Mutations in a nanobody designed against a mobilization protein

The target is a mobilization protein, or possibly one domain of it. The site is a helical surface on which charged side chains lie among aromatic and aliphatic ones.

Target sequence: MDIELLHIKCKESTRKAFNEYKRQVDVRLFPFDKGLHENLKAQMFQDIGMSVTKYFVNNYSLSLEQLKYLDNTLNEYKMLAGKTADNYSKRHFNI

Starting nanobody sequence: EVQLVESGGGLVEAGGSLRLSCVASGLTISDFSMAWFRQVPGQEREFVSHINWDGSFTYYADSVKGRFTISRDNAKNAMYLQMNELKPDDTAVYYCAAWGLPEDSVDEDDEYDFWGQGTQVTVSS

Predicted complex (target, then binder):
Amino acid sequence: MDIELLHIKCKESTRKAFNEYKRQVDVRLFPFDKGLHENLKAQMFQDIGMSVTKYFVNNYSLSLEQLKYLDNTLNEYKMLAGKTADNYSKRHFNI
Amino acid sequence: EVQLVESGGGLVEAGGSLRLSCVASGLTISDFSMAWFRQVPGQEREFVSHINWDGSFTYYADSVKGRFTISRDNAKNAMYLQMNELKPDDTAVYYCAAWGLPEDSVDEDDEYDFWGQGTQVTVSS
Repeated sequence: MDIELLHIKCKESTRKAFNEYKRQVDVRLFPFDKGLHENLKAQMFQDIGMSVTKYFVNNYSLSLEQLKYLDNTLNEYKMLAGKTADNYSKRHFNI
Repeated sequence: EVQLVESGGGLVEAGGSLRLSCVASGLTISDFSMAWFRQVPGQEREFVSHINWDGSFTYYADSVKGRFTISRDNAKNAMYLQMNELKPDDTAVYYCAAWGLPEDSVDEDDEYDFWGQGTQVTVSS
């Protein structure tokens, strides 16, 4: 498994997911509140995890240890995305 | 300015040991996952080992597993690579790296992968 490529894919997916989070906030039909914020964060986490996992599972034969590394790496990027979204929500909407 | 400075490289006989250090300034490594890479001139850079931000998870390339140990000391803002049972094939320039995104944004244009300048490890037979 190409470790540098994994981090490149994770950064790309994280950036794309956060940009979609912002787009959904901007075009929302409902008041932006903590419930919507948490739902959009959950969507970010799903999008990051699904896109990267599908790529590596489809292109590599991963051992159990490599799958654990993939999962841990994804969780690090999801945490950073969540912190970024939390800061965005607080700064722009005080929630 | 962010700097990662590797040290501890040198010449060693096969079967010997070395301990590499990576000391950071201008960033707090406890916010980052850290890694070691190595490169032989004319070849692509090779992953060696990864340690997450609090040290609770480590990962090794198959070629070094069981011989190398990655660790971090966030209080000293440093990361280490203990290299035992060294082989001539371990000869390379070793680089430390810090990977992460700024807490406040996912910035498309800023490079948040920080790399040291490398330290030479030469293993003689």

All structures and binding effects described here are computed, not measured. Numbering is sequential along each chain and follows no antibody scheme. Mutations are always in the binder, and each mutant is made from and compared with the current lead, initially the starting nanobody.

1. Asp113Asn removes the charge from a CDR3 residue that forms a salt bridge with target Lys11. Predicted binding stays about where it was, and the mutation is not kept. Asn113 hydrogen-bonds to the same lysine, while binder Asp104 and Asp107 gain salt bridges to target Arg91 and Lys22, respectively. These may offset the lost charge pair and a lost contact between binder Leu101 and target Thr14.

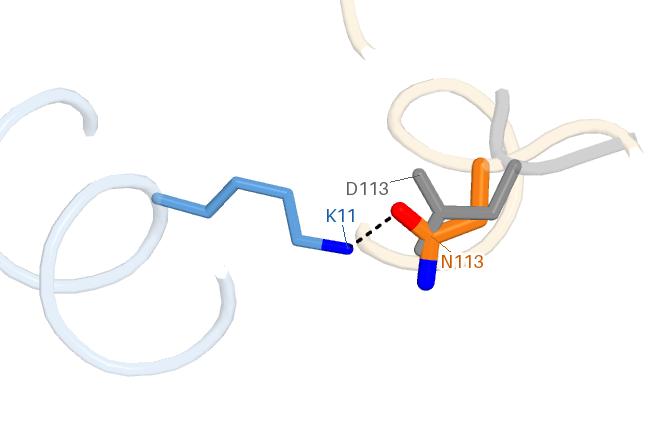
Asp113Asn beside target Lys11, with the old side chain in gray, the new one in orange and target residues in blue. Each close-up shows one of several predicted models, with close polar atoms joined by dashes; the text follows the consensus of the predictions, so the two can differ.

2. Tyr59Trp + Asp104Leu + Ser105Gln enlarges a CDR2 residue lying against target Glu65 and Tyr69 and changes two CDR3 residues that lack steady contacts. The mutant is a predicted regression from the current lead and is discarded. It cannot be placed reliably on the target, so its contacts are unknown and no single mutation can be blamed.

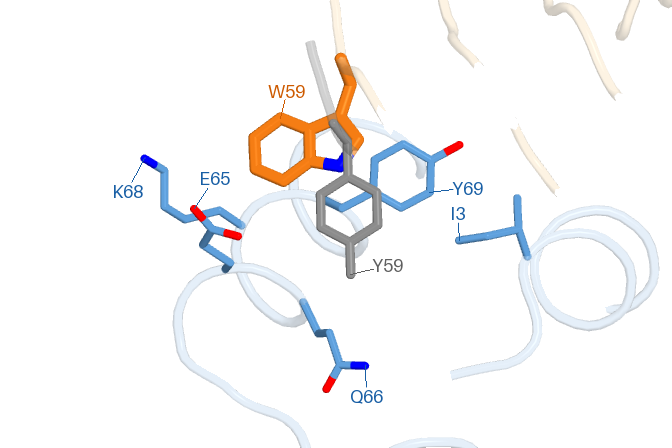
Tyr59Trp with target Ile3, Glu65, Gln66, Lys68 and Tyr69.

3. His50Tyr replaces a CDR2 histidine that rests against target Tyr69 and hydrogen-bonds to it. Modelled affinity appears lower than that of the current lead, so histidine stays. No dependable binding geometry emerges. The longer phenol side chain may be unable to reproduce the fit of the imidazole.

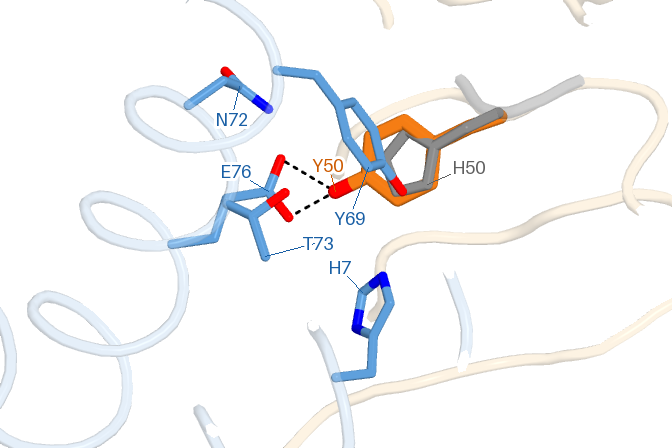
His50Tyr with target His7, Tyr69, Asn72, Thr73 and Glu76.

4. Tyr59Ile + Glu103Asp + Val106Thr removes the ring that meets target Glu65 and Tyr69, shortens a CDR3 glutamate that grazes target Thr84 and Asn87, and alters a valine with no regular partner. The prediction reads as a probable loss in affinity, and the lead is unchanged. The bound arrangement is uncertain; loss of the ring is a plausible cause, but is not isolated here.

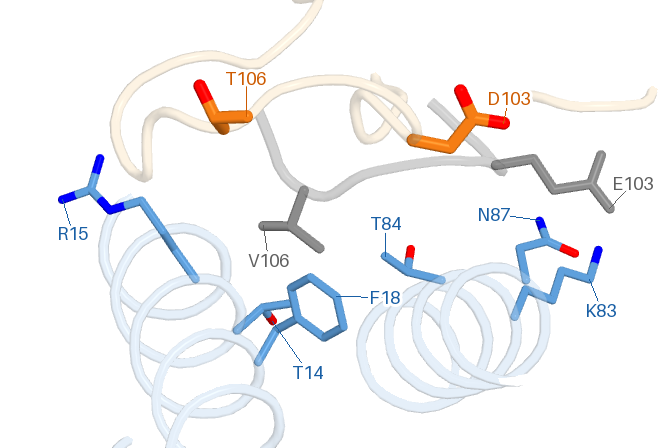
Glu103Asp and Val106Thr, superposed on the parent's pose, with target Thr14, Arg15, Phe18, Lys83, Thr84 and Asn87.

5. Glu108Thr shortens a CDR3 residue that lies along target Arg15, forms a salt bridge with it and hydrogen-bonds to target Asn19. The upshot is that computed binding holds roughly steady, and the lead stands. Thr108 only brushes the arginine, which suggests that the glutamate's polar contacts bring little net benefit, as is common when water competes for them.

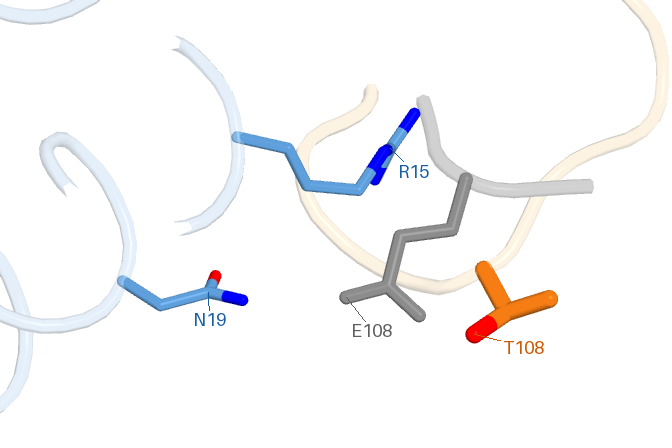
Glu108Thr with target Arg15 and Asn19.

6. Asn52Asp + Tyr59Val + Leu101Phe alters CDR2 contacts with target Glu76 (from Asn52) and Glu65 and Tyr69 (from Tyr59), along with a CDR3 leucine touching target Thr14 and Leu80. Given these changes, the mutant is expected to fall short of the current lead and is dropped. No reliable complex is obtained. Repulsion between binder Asp52 and target Glu76 could contribute, as could either change in bulk.

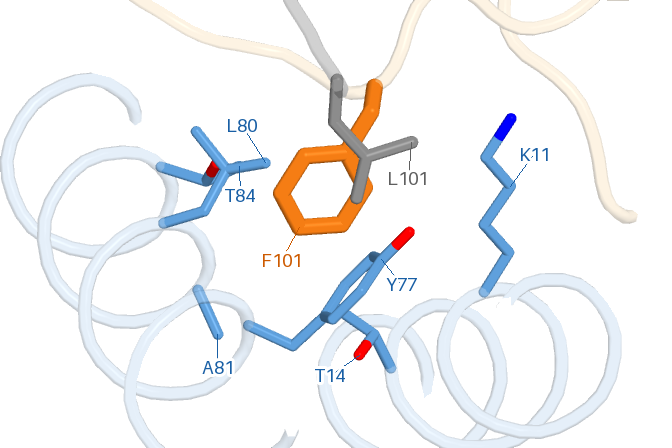
Leu101Phe with target Lys11, Thr14, Tyr77, Leu80, Ala81 and Thr84.

7. Tyr59Ser + Val106Asp + Glu108Trp removes the ring facing target Glu65 and Tyr69, puts a charge in place of an unengaged valine and replaces the glutamate paired with target Arg15 and Asn19. Predicted binding gets worse, and none of the mutations is retained. With the mutant's placement unresolved, contacts cannot explain the result.

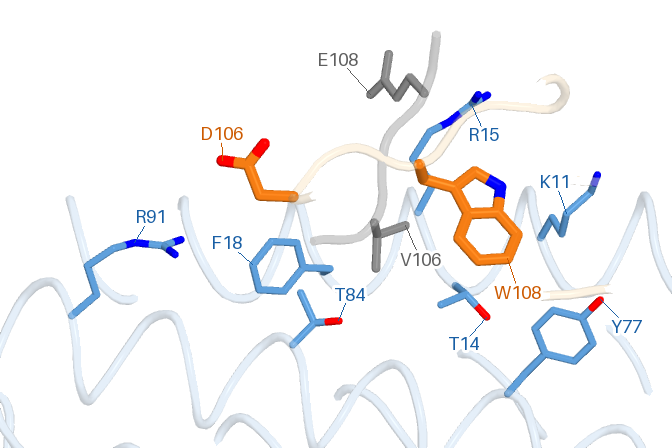
Glu108Trp and Val106Asp, superposed on the parent's pose, with target residues including Arg15, Phe18, Thr84 and Arg91.

8. His50Val puts a small, branched side chain in place of the histidine bonded to target Tyr69. This registers as a computed regression from the current lead and is set aside. The mutant has no well-defined docking. Since tyrosine and valine both fare worse, the position probably depends on histidine's particular combination of shape and hydrogen bonding.

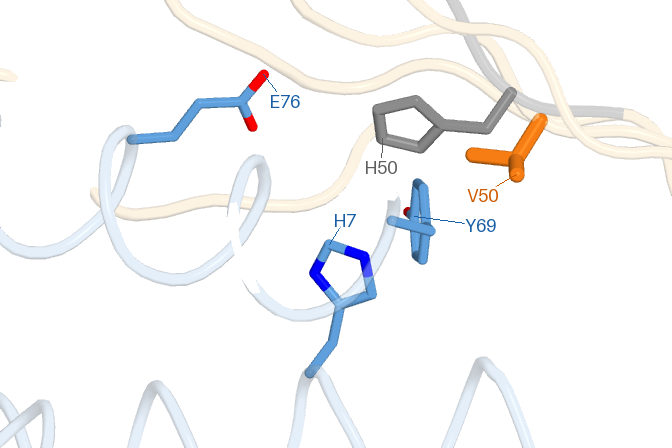
His50Val with target His7, Tyr69 and Glu76.

9. Tyr59Met exchanges the ring lying against target Glu65 and Tyr69 for a flexible hydrophobic chain. Predicted affinity appears lower than that of the current lead, which keeps its tyrosine. No trustworthy structure results, but this single mutation suggests that hydrophobicity alone cannot substitute for the flat phenol ring.

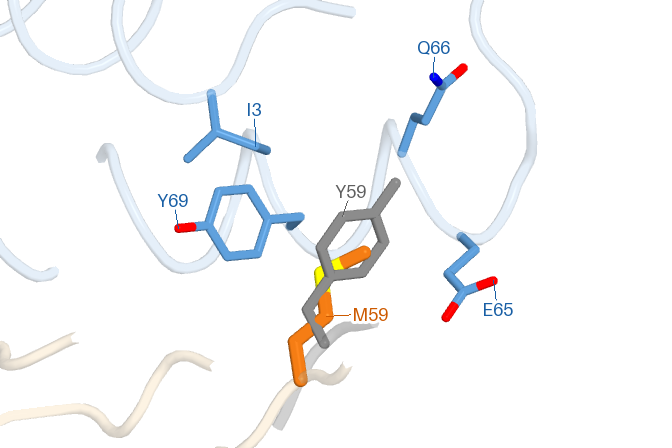
Tyr59Met with target Ile3, Glu65, Gln66 and Tyr69.

10. Glu108Phe places an aromatic ring where the glutamate engages target Arg15 and Asn19. The prediction points to a large gain in affinity, and this mutant becomes the current lead. The binder shifts, and Phe108 settles against target Thr14, Phe18, Leu80, Ala81 and Thr84, with a backbone hydrogen bond to Arg15. Binder Ser105 gains a backbone hydrogen bond to target Asn87, and binder Val106 meets target Asn87 and Tyr88, while binder Leu101 leaves target Thr14. Because threonine at position 108 makes little difference, the gain probably comes from covering a largely nonpolar patch rather than from removing the charge.

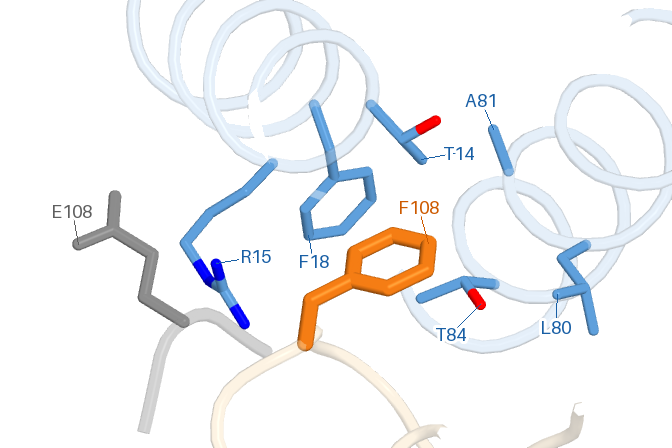
Glu108Phe, with the parent superposed on the mutant's pose, beside target Thr14, Arg15, Phe18, Leu80, Ala81 and Thr84.

11. Asp31Gly + His50Ser + Tyr59His changes a CDR1 residue without steady contacts and two rings that lie against target Tyr69. In the lead, binder His50 hydrogen-bonds to target Tyr69 and Glu76, and binder Tyr59 also touches target Glu65. In sum, modelled binding deteriorates sharply, and the mutant is rejected. Ser50 keeps only the bond to target Tyr69, while His59 contacts that tyrosine and hydrogen-bonds to target Glu65. Reduced packing and the lost bond to Glu76 may outweigh new contacts, including one from binder Asn52 to target Asn72.

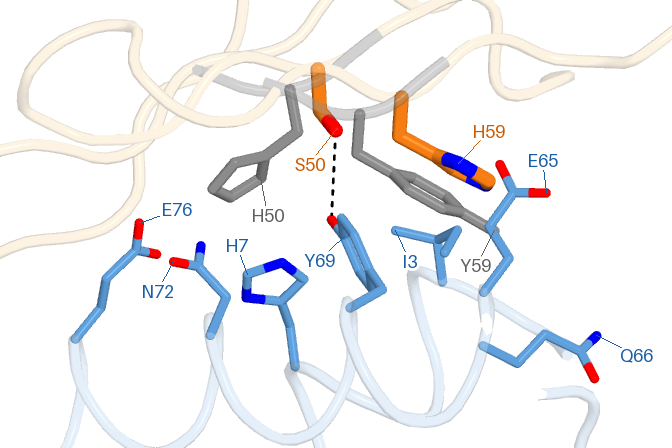
Tyr59His and His50Ser with target residues including Glu65, Tyr69, Asn72 and Glu76.

12. Glu103Asp shortens a residue that now makes a backbone hydrogen bond to target Asn87. With this change, the mutant is expected to bind less well than the current lead and is not adopted. Asp103 forms a salt bridge with target Lys83, but binder Ser105 loses its bond to target Asn87 and binder Val106 loses contact with target Arg91. The new charge pair seems to come at a cost to the neighboring loop.

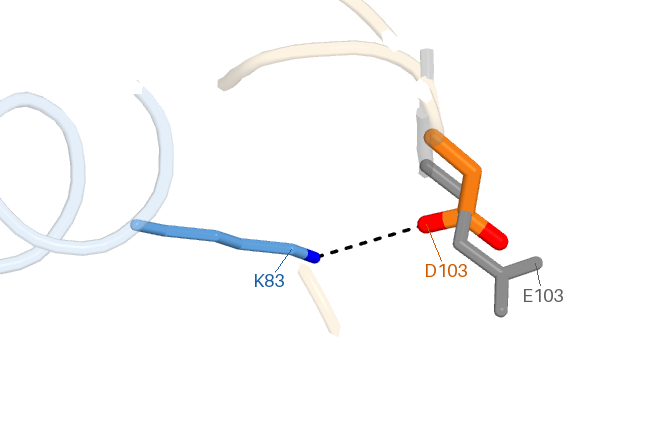
Glu103Asp with target Lys83.

13. His50Arg + Tyr59Ile + Phe108Trp replaces two partners of target Tyr69 and the ring seated by target Phe18 and Leu80. The result is a large predicted regression, and the current lead is retained. No bound geometry can be assigned with confidence. Positions 50 and 59 are each sensitive alone, so the effect of the tryptophan cannot be separated.

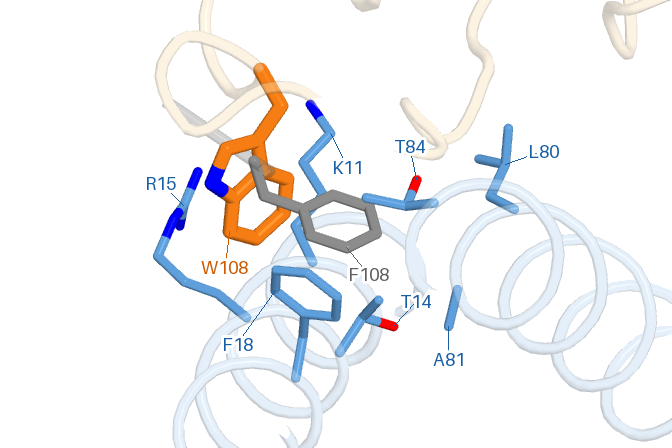
Phe108Trp, superposed on the parent's pose, with target residues including Thr14, Arg15, Phe18 and Leu80.

14. Leu101Tyr enlarges a CDR3 residue that now only skims target Leu80 and Thr84. Computed affinity appears lower than that of the current lead, so leucine remains. Tyr101 makes only glancing contact with target Leu80, and binder Phe57 gains contact with target Lys68. These small differences do not explain the decline.

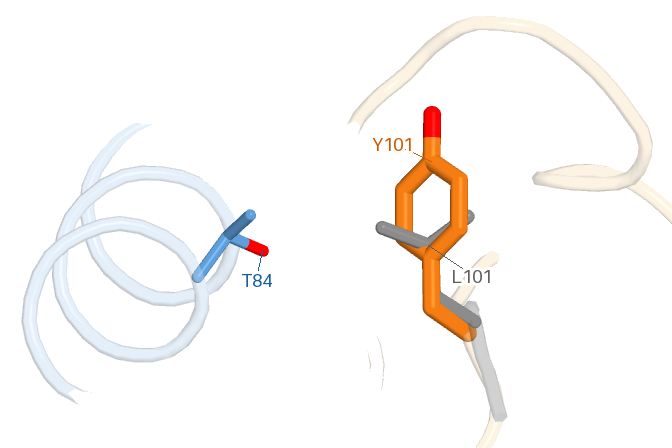
Leu101Tyr with target Thr84.

15. Asp104Asn + Tyr112Leu + Asp113Gln alters, respectively, a light contact with target Asn87 and Arg91, a ring against target Lys11 and Tyr77, and the salt bridge to Lys11. The prediction reads as a probable loss in affinity, and the set is discarded. Asn104 makes a backbone hydrogen bond to target Arg91 and Gln113 hydrogen-bonds to target Lys11, but Leu112 finds no steady partner. Binder Phe108 trades target Ala81 and Thr84 for Arg15 and Tyr77. Loss of the Tyr112 ring is a plausible cause, though untested alone.

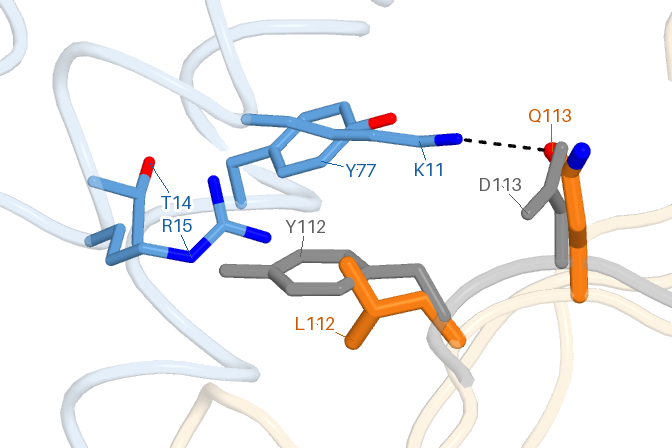
Tyr112Leu and Asp113Gln with target Lys11, Thr14, Arg15 and Tyr77.

16. Asp113Trp substitutes a large aromatic residue for the aspartate paired with target Lys11. On balance, predicted binding holds about steady, and the lead is unchanged. Trp113 lies against target His7 and hydrogen-bonds to target Tyr77. As with asparagine here, other contacts appear able to stand in for the salt bridge.

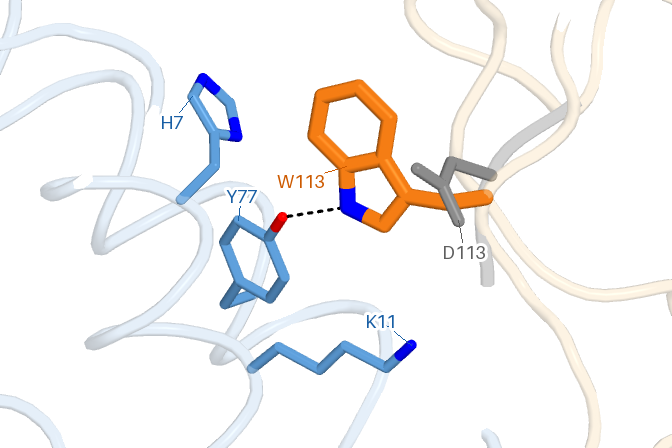
Asp113Trp with target His7, Lys11 and Tyr77.

17. Trp99Leu + Leu101Asp + Tyr112Ile removes the CDR3 rings that meet target His7 (Trp99) and Lys11 and Tyr77 (Tyr112), and puts a charge near target Leu80 and Thr84. Modelled binding gets much worse, and the mutant is dropped. Leu99 scarcely reaches target His7, Asp101 and Ile112 have no stable contacts, and binder Val106 leaves target Tyr88. The combined loss of nonpolar packing is the likely reason.

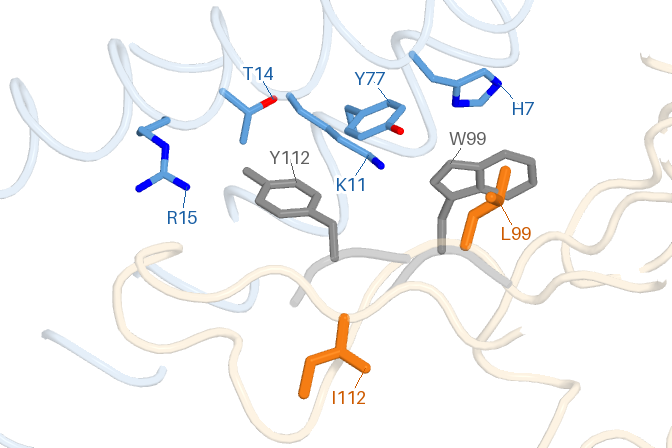
Tyr112Ile and Trp99Leu with target His7, Lys11, Thr14, Arg15 and Tyr77.

18. Ser30Asp + Glu103Asp + Glu111Phe changes two residues without steady contacts, Ser30 in CDR1 and Glu111 in CDR3, and the glutamate with a backbone hydrogen bond to target Asn87. Given these mutations, the mutant is expected to surpass the current lead in binding, and it takes its place. Phe111 lies against target Lys11, Tyr77 and Leu80. Asp103 keeps the backbone bond and adds packing and a salt bridge with target Lys83, while Asp30 stays unengaged. Binder Phe108 exchanges target Leu80, Ala81 and Thr84 for Arg15, which also pairs with binder Asp109. Since Glu103Asp alone is unfavorable, the new ring is a plausible contributor, but the gain can be assigned only to the combination.

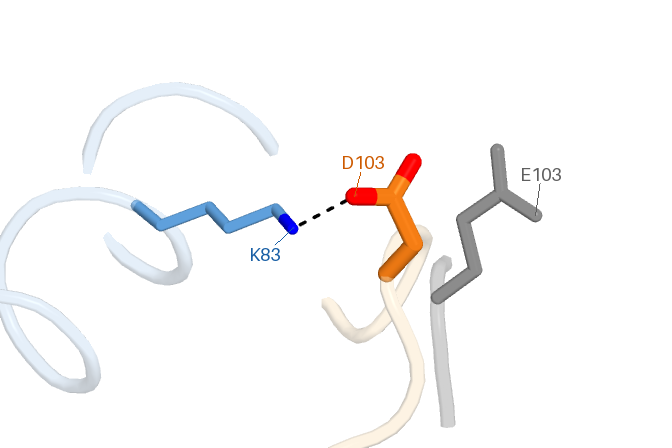
Glu103Asp beside target Lys83.

The best design overall is mutant 18, which carries Ser30Asp + Glu103Asp + Glu108Phe + Glu111Phe. It is predicted to bind far better than the starting nanobody, with moderate confidence in the modelled interface.

Final sequence: EVQLVESGGGLVEAGGSLRLSCVASGLTIDDFSMAWFRQVPGQEREFVSHINWDGSFTYYADSVKGRFTISRDNAKNAMYLQMNELKPDDTAVYYCAAWGLPDDSVDFDDFYDFWGQGTQVTVSS

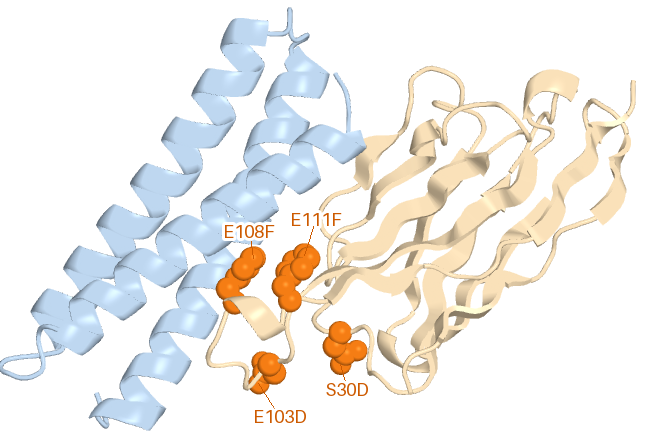
The whole final complex, with the target in pale blue, the binder in pale orange and side chains that differ from the start as orange spheres.

The predictions favor a binder that brings aromatic CDR3 side chains to the surface around target Thr14, Phe18, Tyr77 and Leu80. Phenylalanine at binder position 108 has the clearest support, while phenylalanine at 111 is supported only in combination. Around these rings, binder Asp103, Asp107, Asp109 and Asp113 pair with target Lys83, Lys22, Arg15 and Lys11, respectively. A salt bridge alone is no assurance of a predicted gain, however: the one at 113 is replaceable, and Glu103Asp by itself is unfavorable.

In CDR2, the predictions favor keeping His50 and Tyr59 against target Tyr69, since every mutant that changes either fares worse. They also argue against tyrosine at binder position 101 and, on the evidence of combined mutations only, against exchanging binder Trp99 and Tyr112 for aliphatic residues.